# Fitting a minibinder to a Balneolaceae peptidase C-terminal domain

A tryptophan on a helix, beside a run of strands, is the landmark of this site on the peptidase C-terminal archaeal/bacterial domain-containing protein from Balneolaceae. All structures and changes in binding here were computed, not measured.

Target: MIKRISLGIAMLTILCIPTQAQSYTDVVWTQIQNAYDNISDRGYSVKNYIIGTINEGSDNDWTFYLDSSKEYVFQGFCDEDCEDLDLYLYDSEGNEMDSDIEEDDYPVVYLDSERSGRYKVSVTMYSCSVEPCYFGLAVFQK

Starting binder: MIKVKKVKKEVSLRGKKVEVGIYSLDDSVFLQLSAQDKKGNEYIIGFDLDLDPDEIEYIDEDVVEQALDKFAKHKGAGISLEEFLELLQ

Each step modified the best design so far, the incumbent. Changed residues are the binder's, and the residues they touch are the target's.

## Step 1

Isoleucine went in place of Asn41, which grazed Thr53, and threonine in place of Ile44, which lay against Thr25 and paired backbones with Ile51. Predicted binding was far worse. The pairing survived and Ile41 met Thr53, so contacts do not explain the loss.

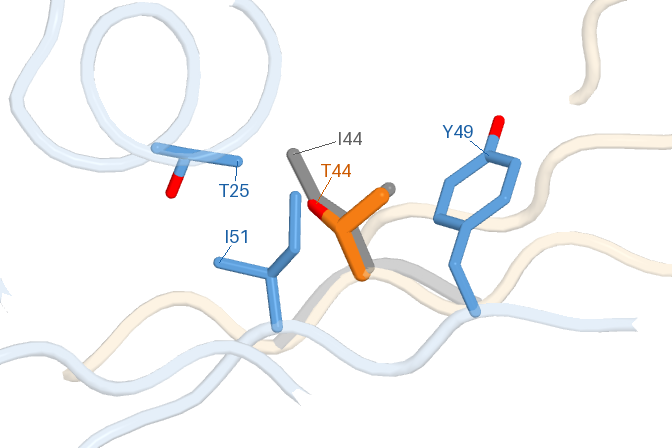
Threonine in place of Ile44 near Thr25, Tyr49 and Ile51, with the old side chain gray, the new orange and target residues blue. Only one of the repeated predictions is pictured each time, with dashes for its possible hydrogen bonds; the text goes by what most predictions agree on, which may be fewer bonds.

## Step 2

Isoleucine replaced Leu25, which touched Trp29, Gln33, Tyr36 and Val46, and tryptophan replaced Phe30, which covered Val46 and Tyr49. The design was predicted to bind about as well and was not kept. Ile25 lost steady contact, but Trp30 added Lys47 and the binder's Met1 reached Trp29 and Tyr36, perhaps compensating.

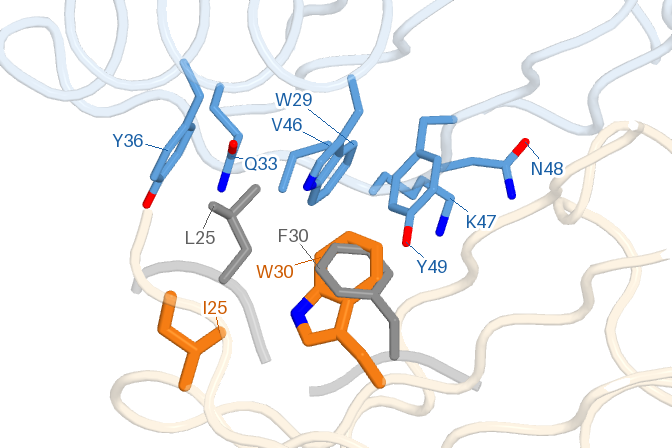
Trp30 and Ile25 near the target's Trp29, Tyr36, Val46 and Tyr49.

## Step 3

Asparagine replaced Phe30, the ring over Val46 and Tyr49. Phenylalanines replaced Gln32, hydrogen-bonded to Tyr49, and Tyr43, resting on Gly52. The result was predicted to bind far worse. Phe43 still met Gly52, but Asn30 lost contact and Phe32 only brushed Tyr49. Losing hold of that tyrosine probably hurt.

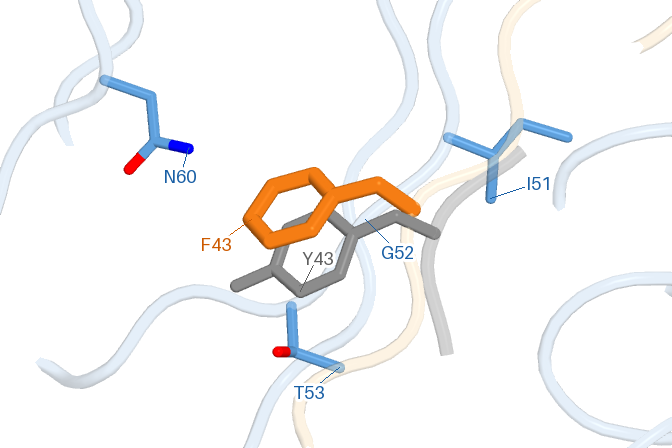
Phenylalanine in place of Tyr43, near Ile51, Gly52 and Thr53.

## Step 4

Histidine replaced Met1, which grazed Gln33; isoleucine replaced Asp48, backbone-paired with Lys47; and valine replaced Ile79, against Asn48, Trp62 and Phe64. Predicted binding barely moved, and the incumbent stayed. Ile48 kept the pairing and Val79 met Ile50 and Trp62, apparently an even trade.

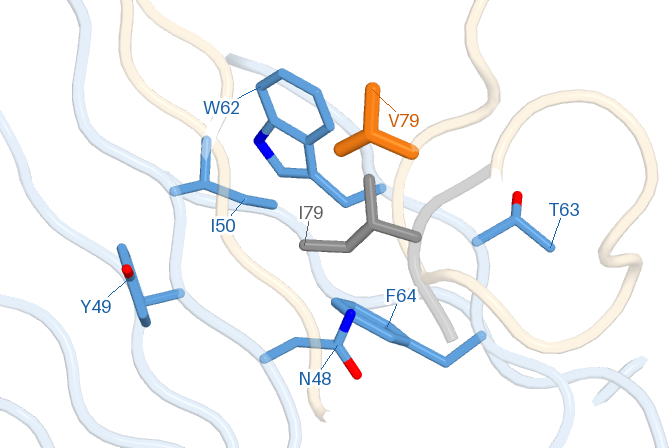
Valine in place of Ile79, near Ile50, Trp62 and Phe64.

## Step 5

Leucine went in place of Gly46, backbone-paired with Tyr49, and histidine in place of Glu83, which touched Thr63. This version was predicted to bind far worse. Leu46 reached Trp29 and Tyr49, and His83 met Trp62, but the binder's Gln32, Asp48 and Ile79 lost packing. Leucine may have crowded the paired strands.

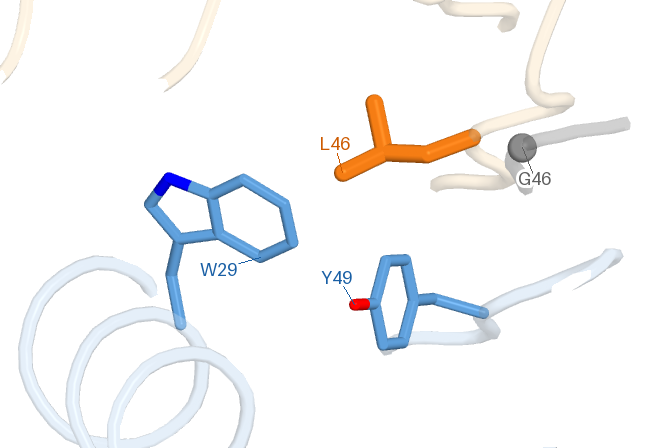
Leucine in place of Gly46, beside Trp29 and Tyr49.

## Step 6

Glutamate replaced Gln32, hydrogen-bonded to Tyr49, and alanine replaced Glu42, which skimmed Thr25, Tyr134 and the strand around Gly52. Predicted to bind better, this became the incumbent. Glu32 kept the bond, and Ala42's backbone bonded to Tyr134. In the shifted pose, the binder's Asp26 bonded to Tyr36 and escaped the like charge of the target's Asp37. Stronger hydrogen bonding and less repulsion may both have helped.

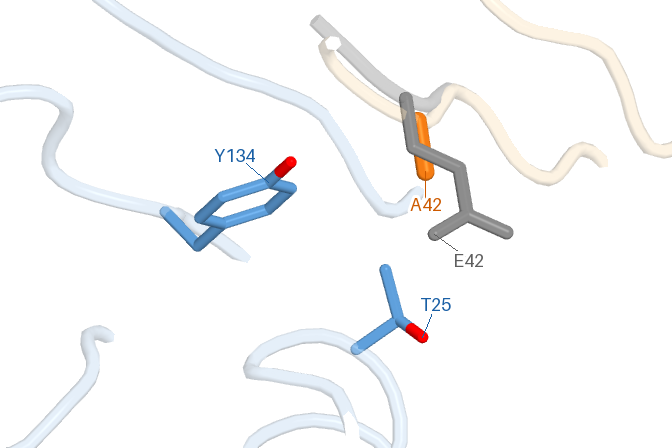
Alanine in place of Glu42, near Thr25 and Tyr134.

## Step 7

Valine replaced Tyr43, which lay on Gly52 and bonded to Thr53, and asparagine replaced Asp48, paired with Lys47. Binding was predicted to be much the same, so neither was kept. Val43 only brushed Ile51, a loss perhaps offset by the new asparagine's bond to the backbone of Val46.

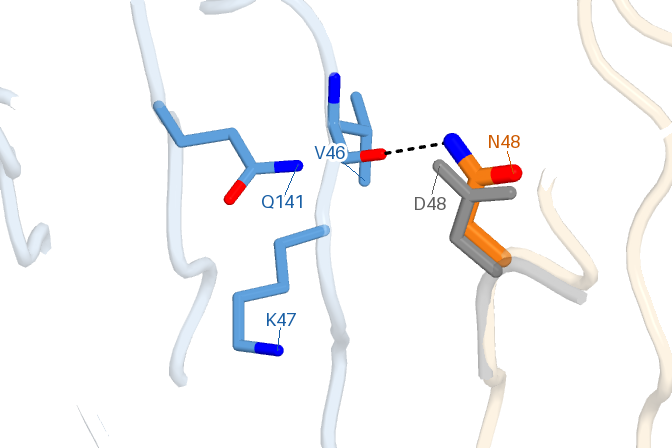
Asparagine in place of Asp48, near Val46, Lys47 and Gln141.

## Step 8

Leucine replaced Ala42, bonded to Tyr134; tyrosine replaced Phe47, which grazed Lys47 and Asn48; and aspartate replaced Leu87, against Trp62. The design was predicted to bind worse. Leu42 bonded to Thr53 instead, and the shifted pose parted the binder's Met1 and Asp26 from Tyr36. Asp87 also put charge against an aromatic ring, another plausible cost.

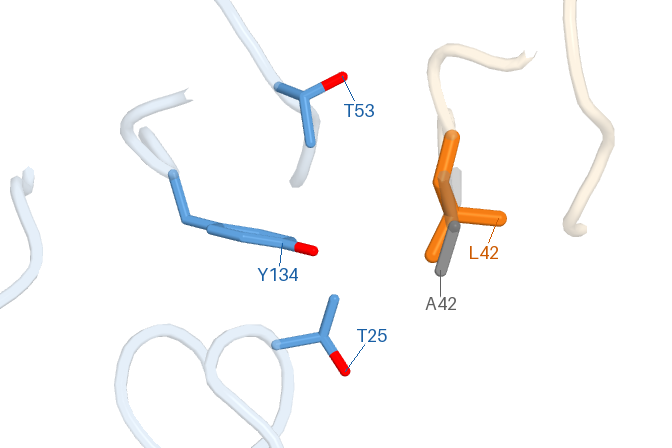
Leucine in place of Ala42, near Thr25, Thr53 and Tyr134.

## Step 9

Isoleucine replaced Leu25, now barely reaching Val46; leucine replaced Tyr43, on Gly52 and Thr53; and asparagine replaced Lys75, which had no steady partner. The prediction was for better binding, and all three were carried forward. Ile25 and Leu43 touched only lightly, but Asn75 settled against Tyr65. The pose shifted, bringing the binder's Met1 onto Trp29 and its backbone to the target's Asp37, which may explain the gain.

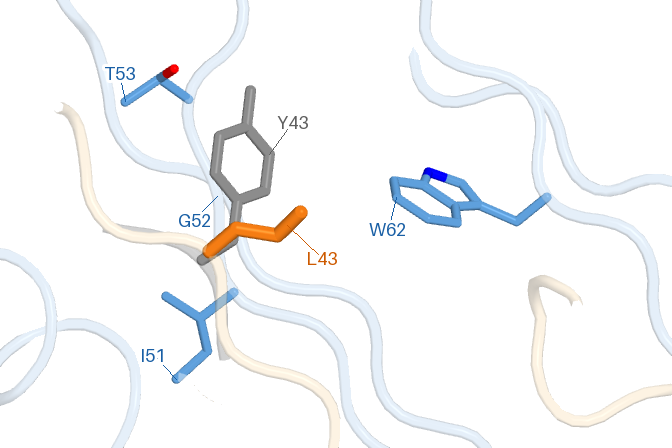
Leucine in place of Tyr43, near Ile51, Gly52, Thr53 and Trp62.

## Step 10

Glutamate replaced Ile25, which brushed Trp29 and Tyr49; threonine replaced the binder's Asp37, bonded to Thr53; and histidine replaced Ala42, on Tyr134. Predicted binding was worse. The hydrogen bonds to Thr53 and Tyr134 vanished, and the binder's Phe30 left Tyr49. Any of these losses could have mattered.

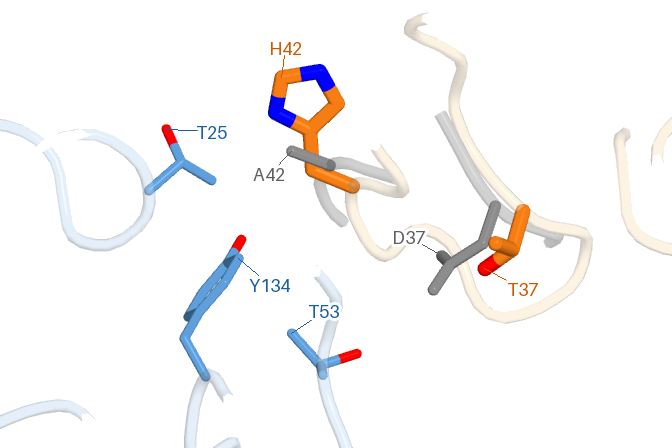
His42 and Thr37 near the target's Thr25, Thr53 and Tyr134.

## Step 11

Aspartate replaced Glu61, away from the interface; leucine replaced Gly76, which skimmed Thr63 through Tyr65; and aspartate replaced Gly78, backbone-paired with Thr63. This design was predicted to bind worse. Leu76 found no steady partner. Asp78 formed a salt bridge with Lys47 but gave up the pairing, seemingly a poor exchange.

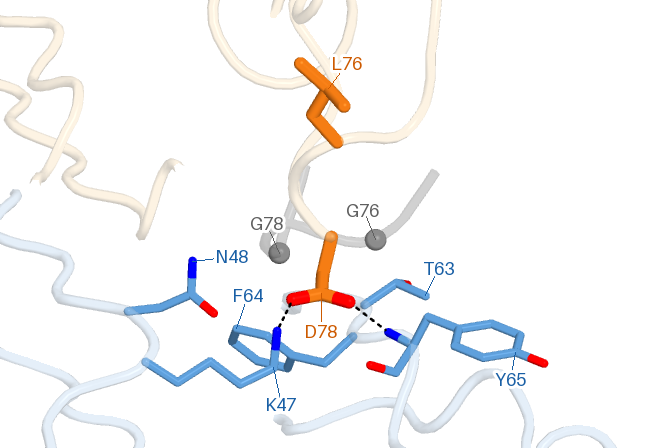
Asp78 and Leu76 near the target's Lys47, Thr63 and Tyr65, with the old binder laid onto the new pose.

## Step 12

Valine went in place of Ile2, which had no steady contact, and leucine in place of Gly76, lightly touching Thr63 through Tyr65. The pair was predicted to bind better and entered the incumbent. Val2 remained unengaged, while Leu76's backbone bonded to the target's Asn48. With the binder's Gly78 retained this time, leucine may have steadied the loop.

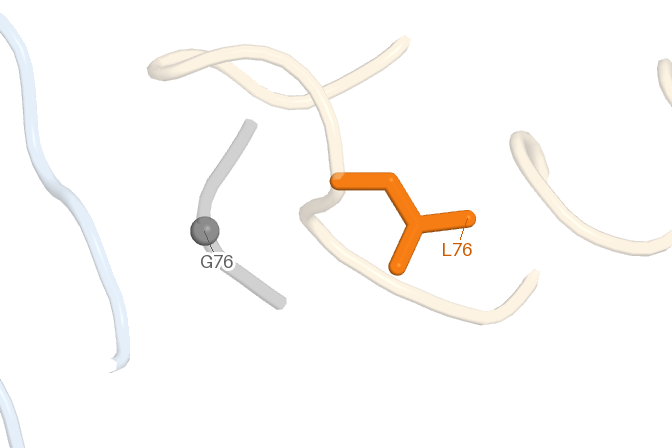
Leucine in place of Gly76, with the old binder laid onto the new pose and no target residue close enough to draw.

## Step 13

Leucine replaced Tyr23 and lysine replaced His74, neither previously in steady contact. Far worse binding was predicted. Leu23 reached Trp29 and Lys74 reached Tyr65, but the pose moved and the binder's Met1 lost Trp29, Gln33 and Tyr36, probably outweighing the gains.

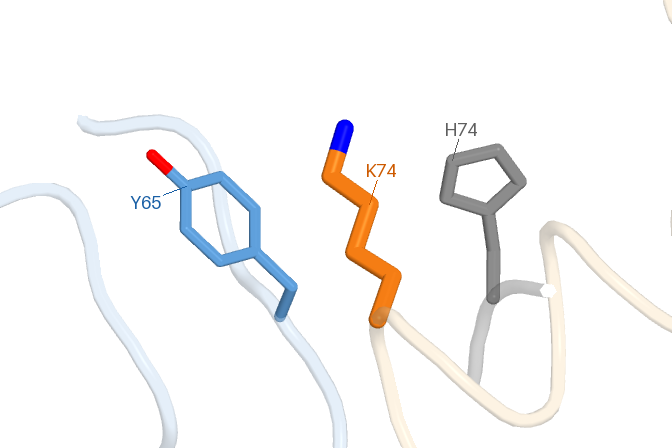
Lysine in place of His74, beside Tyr65.

## Step 14

Glutamate replaced Lys6, which lacked a steady partner, and tyrosine returned in place of Leu43, which grazed Ile51 and Gly52. The design was predicted to bind worse. Tyr43 regained Gly52 and Thr53, but the binder's Asn75, Leu76 and Gly78 lost their holds. That loop may have been worth more.

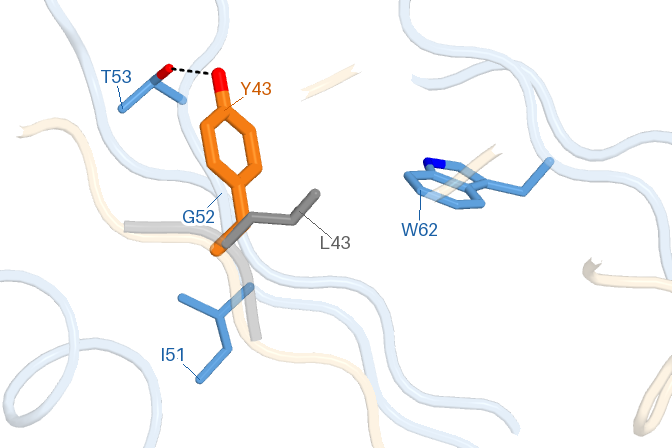
Tyrosine in place of Leu43, near Ile51, Gly52, Thr53 and Trp62.

## Step 15

Aspartate replaced Gly78, paired with Thr63, and methionine replaced Ile79, against Trp62. Predicted binding fell sharply. Met79 kept Trp62 and Asp78 formed a salt bridge with Arg118, but the backbone bonds from the binder's positions 76 and 78 disappeared. Glycine's flexibility probably suited this loop.

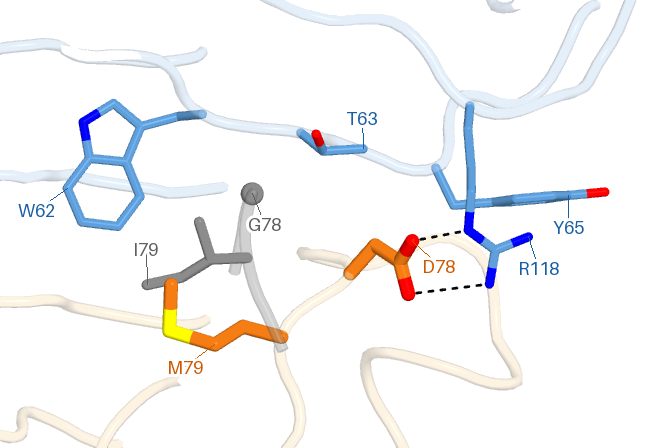
Asp78 and Met79 near the target's Trp62, Thr63, Tyr65 and Arg118, with the old binder laid onto the new pose.

## Step 16

Leucine replaced Glu32, hydrogen-bonded to Tyr49, and isoleucine replaced Leu43, which grazed Ile51 and Gly52. The result was predicted to bind far worse. No reliable pose emerged, so contacts cannot explain it, though leucine could not have kept the hydrogen bond.

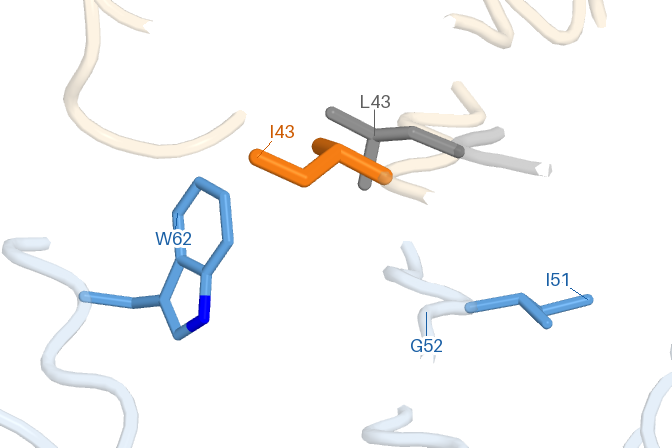
Isoleucine in place of Leu43, near Ile51, Gly52 and Trp62.

## The final design

The best design came from step 12 and included the changes from steps 6 and 9. It was predicted to bind far better than the start, with a confidently modelled interface.

Final binder: MVKVKKVKKEVSLRGKKVEVGIYSIDDSVFLELSAQDKKGNALIIGFDLDLDPDEIEYIDEDVVEQALDKFAKHNLAGISLEEFLELLQ

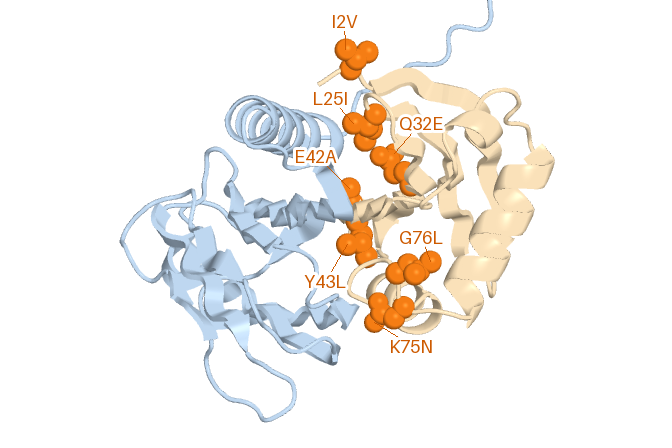
The final complex, with the target pale blue, the binder pale orange and side chains that differ from the start as orange spheres.

## What this target wants

Changes came in groups, so individual preferences remain inferences. The predictions favor a binder strand whose Ile44, Gly46 and Asp48 pair backbones with the target's Ile51, Tyr49 and Lys47. Around the target's Tyr49, they favor an aromatic ring at binder position 30 and a hydrogen-bonding side chain, such as glutamate, at 32.

On the target's helix, they favor the binder's Met1 across Trp29, Gln33 and Tyr36, with Asp26 bonded to Tyr36. Elsewhere, they favor a small binder residue at 42 against Tyr134, and a loop with Asn75 on Tyr65, Leu76 bonded to Asn48, Gly78 paired with Thr63 and a hydrophobic side chain at 79 on Trp62.

They disfavor bulk at binder positions 42 and 46, nonpolar residues at 32, and trading the backbone bond at 78 for a salt bridge.